The target was a transposase-related protein of the IS30 family, or possibly one domain of it. The site lay mainly on its C-terminal helices and the loop between them, and extended to its N-terminal segment. All structures and binding outcomes here came from prediction rather than measurement.

Target sequence: MNKFFDLDNRKKLQFLLSDGFSLTIIQKKLNITRSILYTELKRGLTAEEYQNRQYVKYSPVKAIVSEIKKYVGEDSWDVVKEACYEKRDL

Starting nanobody, numbered sequentially rather than by an antibody scheme: QVQLVETGGGLVQAGGSLRLSCATSGFTFIILRAGWYRQAPGKERELVASIDIGGKTKYADSVKGRFTISRDNAKNTISLEMNSLKPDDTAVYYCNIIRILGGVEENWGQGTQVTVSS

This is the structural model for those sequences.
Amino acid sequence: MNKFFDLDNRKKLQFLLSDGFSLTIIQKKLNITRSILYTELKRGLTAEEYQNRQYVKYSPVKAIVSEIKKYVGEDSWDVVKEACYEKRDL
Amino acid sequence: QVQLVETGGGLVQAGGSLRLSCATSGFTFIILRAGWYRQAPGKERELVASIDIGGKTKYADSVKGRFTISRDNAKNTISLEMNSLKPDDTAVYYCNIIRILGGVEENWGQGTQVTVSS
């Protein structure tokens, strides 16, 4: 099942957060649930940034990396980076 | 969408061998991790074996030394070689992949029955 947050939608989230939109408005603009939005914010922020609601610091790159690291071992991360660079999928 | 096709299941006597194969679609996907899970009647689905993009494997304790997972990146296939099969290995076996294409996605096969008779 394809998840909503591909790279393009992560960049759109970053843009909306930087422009100062409330989370409620962002949910409506992206047509997602609050749960989906909070999960993505946790991916793209440090724990401190998320706890302090510093949502303008959300990073699409950090979110992608955080999600990928759930599935690959530390020793395999360099292989992920090479594969993504070659395929340009990040 | 990705279609996962498992083959190689069936009926085998205890002590026998089977090789499961899972064909995945196309060269356009980066597979971060692939694995085999199984579920016996009345039990929860459990991880049998996994292999990540770097070739790192994990095995359930109950199958270590008897099962071997491998992946062939050129053919986009994930295989499970099962040796010294026991009746306790009887289950539906599911192929699972974690892939990246714009985002991270999880896909499951429909399952293949493995039955080990005593």

## Step 1: L32V + D52E

According to the structural model, L32V + D52E left binding about the same. In CDR1, the smaller valine kept target I68 but lost V72 and V80. In CDR2, glutamate preserved aspartate's hydrogen bonds to target S76 and the G73 backbone, and also touched V72. The starting design remained the running best.

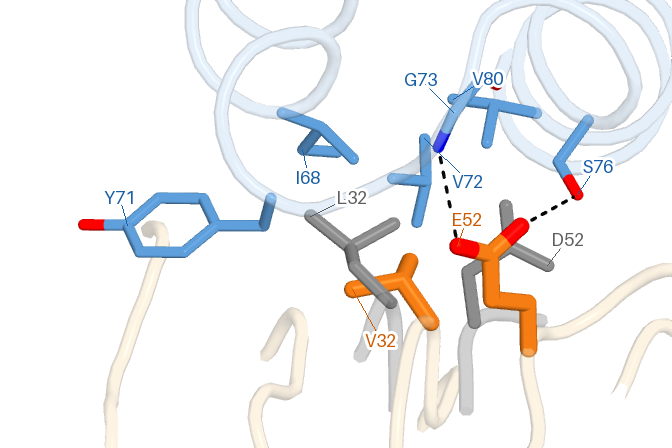
L32V + D52E near target I68, V72, G73, S76 and V80, with old side chains gray, new ones orange and target residues blue. Here and below, any dashes link polar atoms that lie close in one sampled model; the description keeps to bonds found in a majority of the models.

## Step 2: R33L + E106R

After R33L + E106R, the binder was predicted to bind more loosely, and neither mutation was kept. Binder R33 had rested against target Y71, while E106 in CDR3 only grazed target M1. The variant could not be placed reliably, so contacts did not explain the decline.

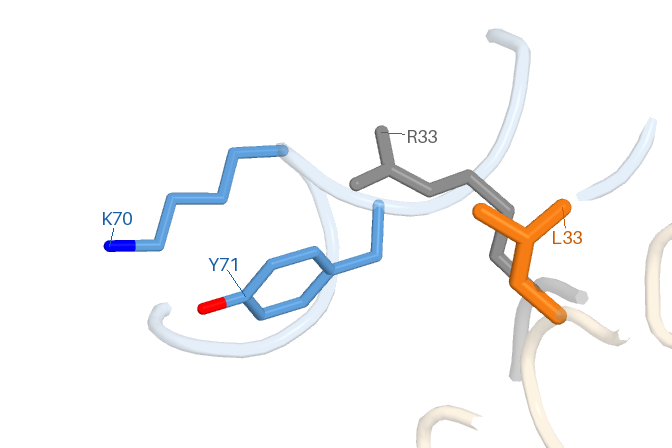
R33L beside target K70 and Y71.

## Step 3: L32F + L101E

When L32F + L101E was introduced, the predicted complex was tighter. Phenylalanine kept target I68 and V80, gave up V72, and reached A83 and C84, which binder I30 had covered. Binder E101 made no stable contact, where leucine had brushed target D89. The larger ring plausibly filled the hydrophobic patch better, though it was not tested alone. This became the running best.

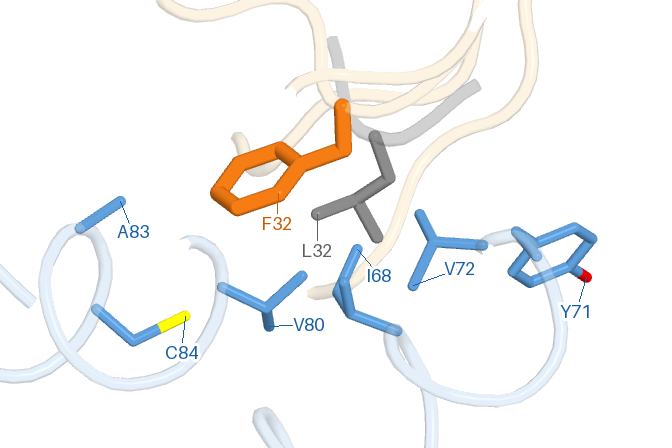
L32F among target I68, V72, V80, A83 and C84.

## Step 4: I100L + G102R

In the model, I100L + G102R increased binding. Binder L100 kept target I64 and traded I68 for K87 and L90. Binder R102 retained glycine's backbone hydrogen bond with target L7 and added a salt bridge to D8, a reasonable match for that acidic stretch. Either could have helped, and both were carried forward.

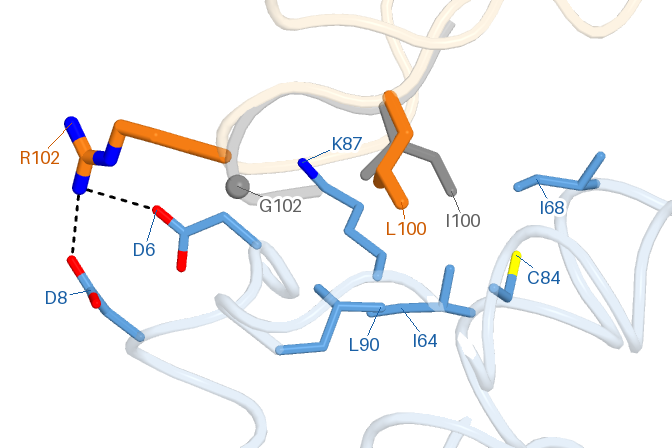
I100L + G102R with target D6, D8, I64, I68, K87 and L90.

## Step 5: T28S + R33V + D52T

After T28S + R33V + D52T, the binder was expected to bind far more loosely, with no dependable pose. Binder T28 had made no lasting contact, but R33 had touched target Y71, and D52 had hydrogen-bonded to target G73 and S76. Losing that carboxylate was one possible cause. The running best stood.

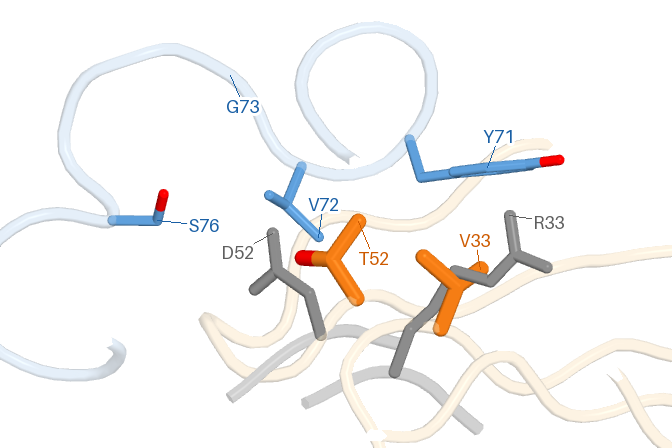
R33V + D52T near target Y71, V72, G73 and S76.

## Step 6: F32G + R33W + D52L

With F32G + R33W + D52L, the predicted complex was much weaker, and the variant was dropped. Glycine removed the ring covering target I68 and V80, tryptophan added bulk at the position facing Y71, and leucine's side chain could not hydrogen-bond to G73 or S76. With no trustworthy pose, these effects could not be separated.

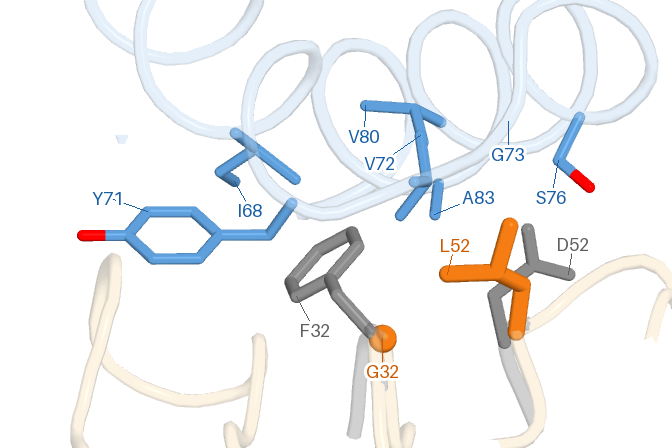
F32G + D52L laid onto the earlier design's pose, near target I68, G73, S76 and V80.

## Step 7: T28S + A34S

According to the model, T28S + A34S left binding essentially unchanged. Neither CDR1 residue had held a stable target contact. Afterwards S34 still had none, S28 just brushed target K87, and binder I30 also met that lysine. These small changes seemed tolerated but were not kept.

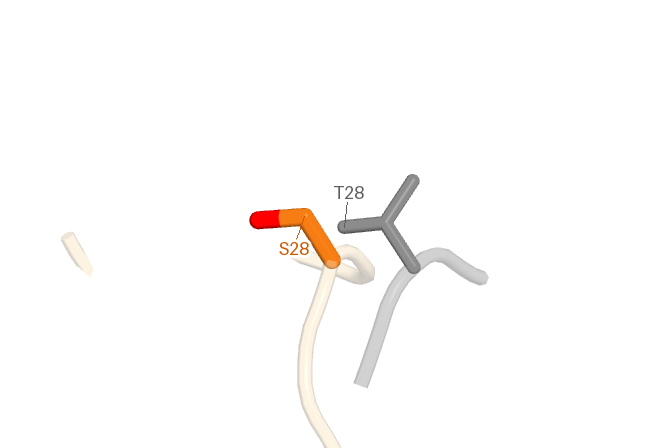
T28S, with no target residue close enough to draw.

## Step 8: I30T + R33L + D52P

After I30T + R33L + D52P, predicted binding was far looser, and the running best stayed. The original residues had touched target A83, Y71 and the G73 loop, respectively. Threonine is more polar than isoleucine, and proline constrains the backbone while offering no carboxylate, but the pose was too uncertain to assign blame.

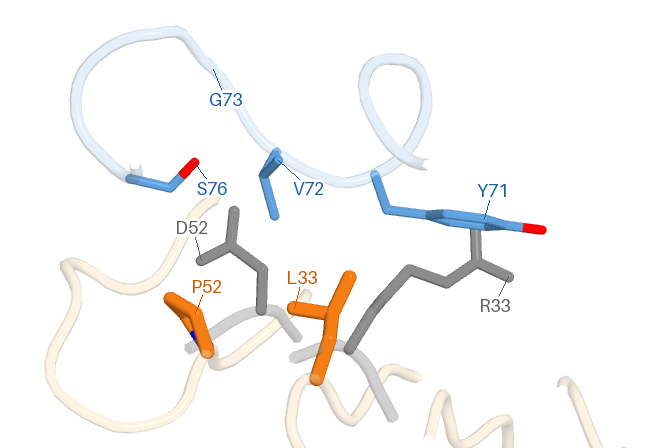
R33L + D52P beside target Y71, V72, G73 and S76.

## Step 9: F32I + G54D + G103D

When F32I + G54D + G103D went in, the modelled complex was much weaker and had no clear pose. Binder F32 had filled the hydrophobic patch, G54's backbone had hydrogen-bonded to target S76, and G103 had skimmed target D6. Besides losing the ring, the variant may have suffered repulsion from target D75 and D6. It was discarded.

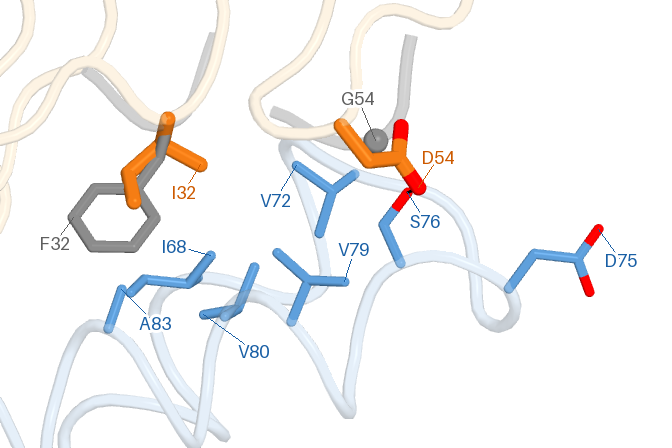
F32I + G54D near target I68, D75, S76, V80 and A83.

## Step 10: D52L + R102S + V104R

The model indicated that D52L + R102S + V104R greatly decreased binding, so none was kept. Together they removed the carboxylate facing target G73 and S76, the charge paired with target D8, and the valine lying against target E67 and I68. Any could have mattered, as no convincing pose emerged.

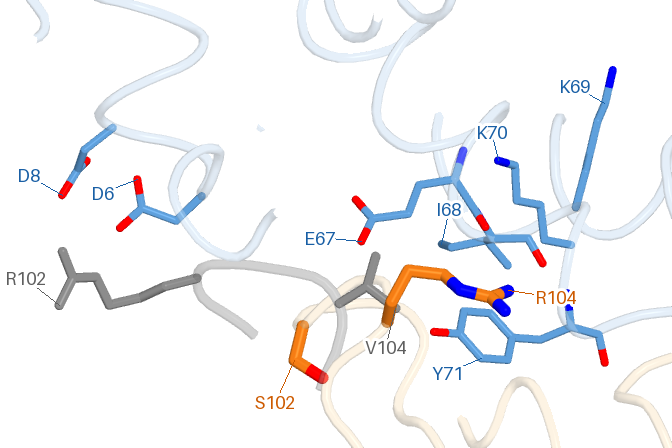
R102S + V104R laid onto the earlier design's pose, near target D6, D8, E67 and I68.

## Step 11: T28S + R33V + R99Y

After T28S + R33V + R99Y, the binder was predicted to bind tighter, and this became the running best. Binder S28 now hydrogen-bonded to target K87, and V33 met target Y71 as arginine had, so that contact needed no charge. Y99, like R99, had no stable target contact. Binder F32 gained target I64 and L100 gained L7, while R102 now paired with D6 instead of D8.

No mutation could be credited alone. However, step 5 had shared T28S + R33V, which cast suspicion on D52T there, unless R99Y made the difference.

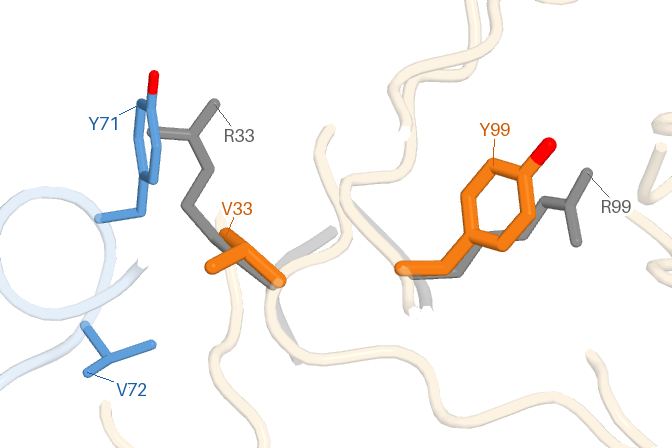
R33V + R99Y with target Y71 and V72.

## Step 12: D52R + R102L

With D52R + R102L, the predicted complex was far weaker. Binder R52 formed a salt bridge to target D75 but lost the hydrogen bonds aspartate had made to G73 and S76. Binder L102 kept the backbone bond to target L7 but lost the D6 salt bridge. The new charge pair apparently did not compensate, and the running best held.

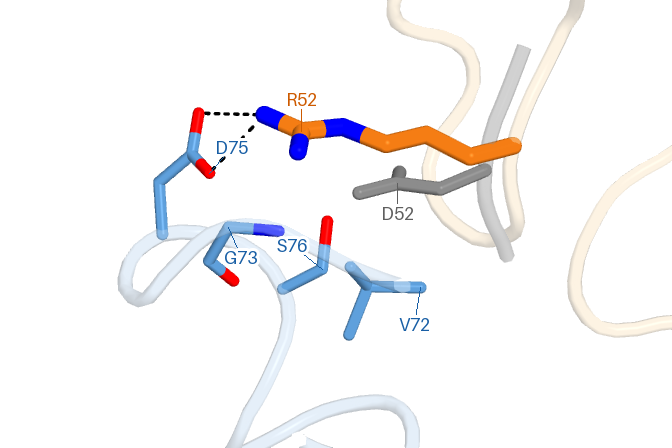
D52R near target V72, G73, D75 and S76.

## Step 13: A34S + D52T

According to the model, A34S + D52T decreased binding, and the pair was dropped. Binder T52 kept target V72 and the S76 hydrogen bond but lost the bond to G73's backbone. Position 34 still made no stable contact, and A34S had seemed harmless in step 7, so D52T was the likelier cause.

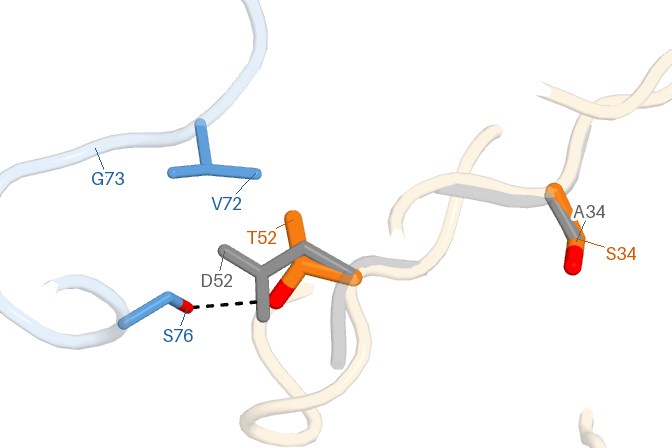
A34S + D52T with target V72, G73 and S76.

## Step 14: D52S + E105V

After D52S + E105V, the binder was expected to bind much more loosely. Binder S52 touched target V72 but hydrogen-bonded to neither G73 nor S76, perhaps being too short. V105 lost glutamate's faint contact with target M1, and binder S28 let go of target K87. Neither mutation was retained.

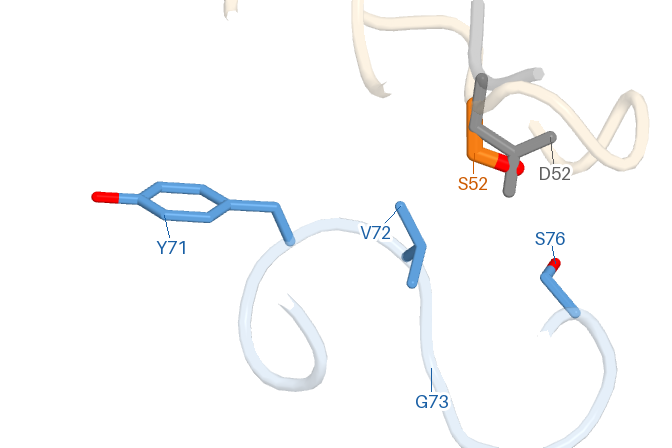
D52S beside target Y71, V72, G73 and S76.

## Step 15: I53W + R102N

When I53W + R102N was introduced, the computed complex was far weaker. Tryptophan extended isoleucine's contact with target V79 to V80 and A83, while asparagine replaced the salt bridge to target D6 with neutral hydrogen bonds to D6 and D8. Binder S28 and L100 lost contacts with target K87 and L7, respectively. Added bulk or lost charge may have outweighed the gains, and the running best stood.

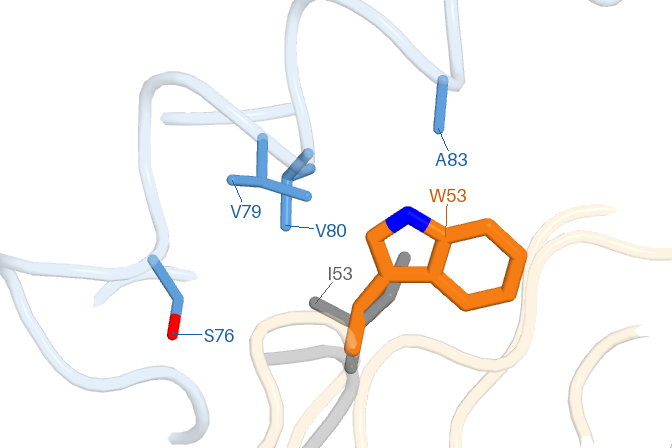
I53W against target S76, V79, V80 and A83.

## Step 16: E101D + V104E

In the model, E101D + V104E sharply decreased binding. Binder D101 touched target D6 and hydrogen-bonded to L7's backbone, which glutamate had only grazed, but R102 lost its own bond to L7. Binder position 104 left target E67 and I68 for K3, possibly because E67 repelled the new charge. The pair was discarded.

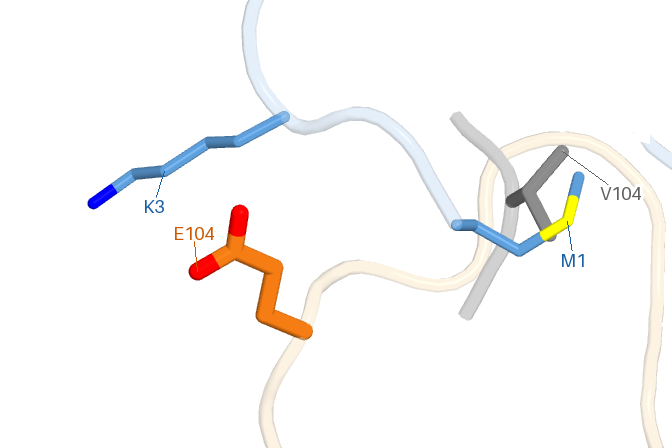
V104E near target M1 and K3, with the old binder laid onto the new pose.

## The overall best

The step 11 design came out on top, carrying T28S + L32F + R33V + R99Y + I100L + L101E + G102R. Its interface was confidently modelled, and its predicted binding was far better than the start's.

Final sequence: QVQLVETGGGLVQAGGSLRLSCATSGFSFIIFVAGWYRQAPGKERELVASIDIGGKTKYADSVKGRFTISRDNAKNTISLEMNSLKPDDTAVYYCNIIYLERGVEENWGQGTQVTVSS

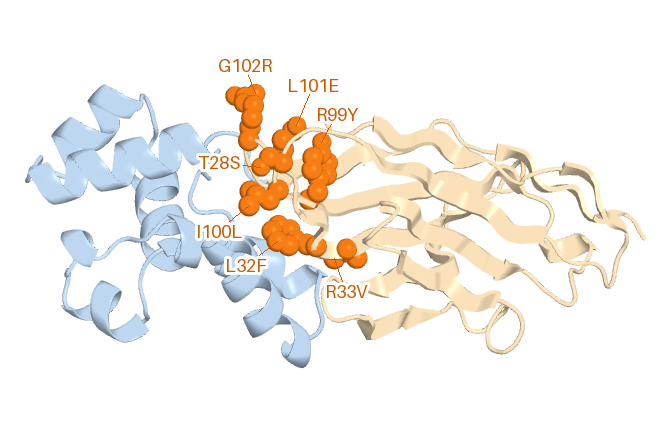
The whole final complex, with the target pale blue, the binder pale orange and side chains that differ from the start as orange spheres.

## What this target wants

The predictions favored a hydrophobic core: binder F32 against target I64, I68, V80 and C84, flanked by I30 on A83, I53 on V79, L100 on L7 and I64, and V104 on E67 and I68. Valine at binder position 33, alongside I98, sufficed to cover target Y71.

Around that core, they favored specific polar contacts. The best-supported was a carboxylate at binder position 52, hydrogen-bonding to target G73 and S76. Glutamate appeared tolerated, whereas every variant with a non-acidic residue there fared worse. The best design also had S28 on target K87, and R102 pairing with the target's acidic D6 while its backbone held L7.

The predictions argued against losing the acid at binder position 52, the ring at 32 or the positive charge at 102. They also disfavored variants with a charge at 104, tryptophan at 53, or aspartates at 54 and 103. Since mutations always came in groups, these remain inferences about individual positions.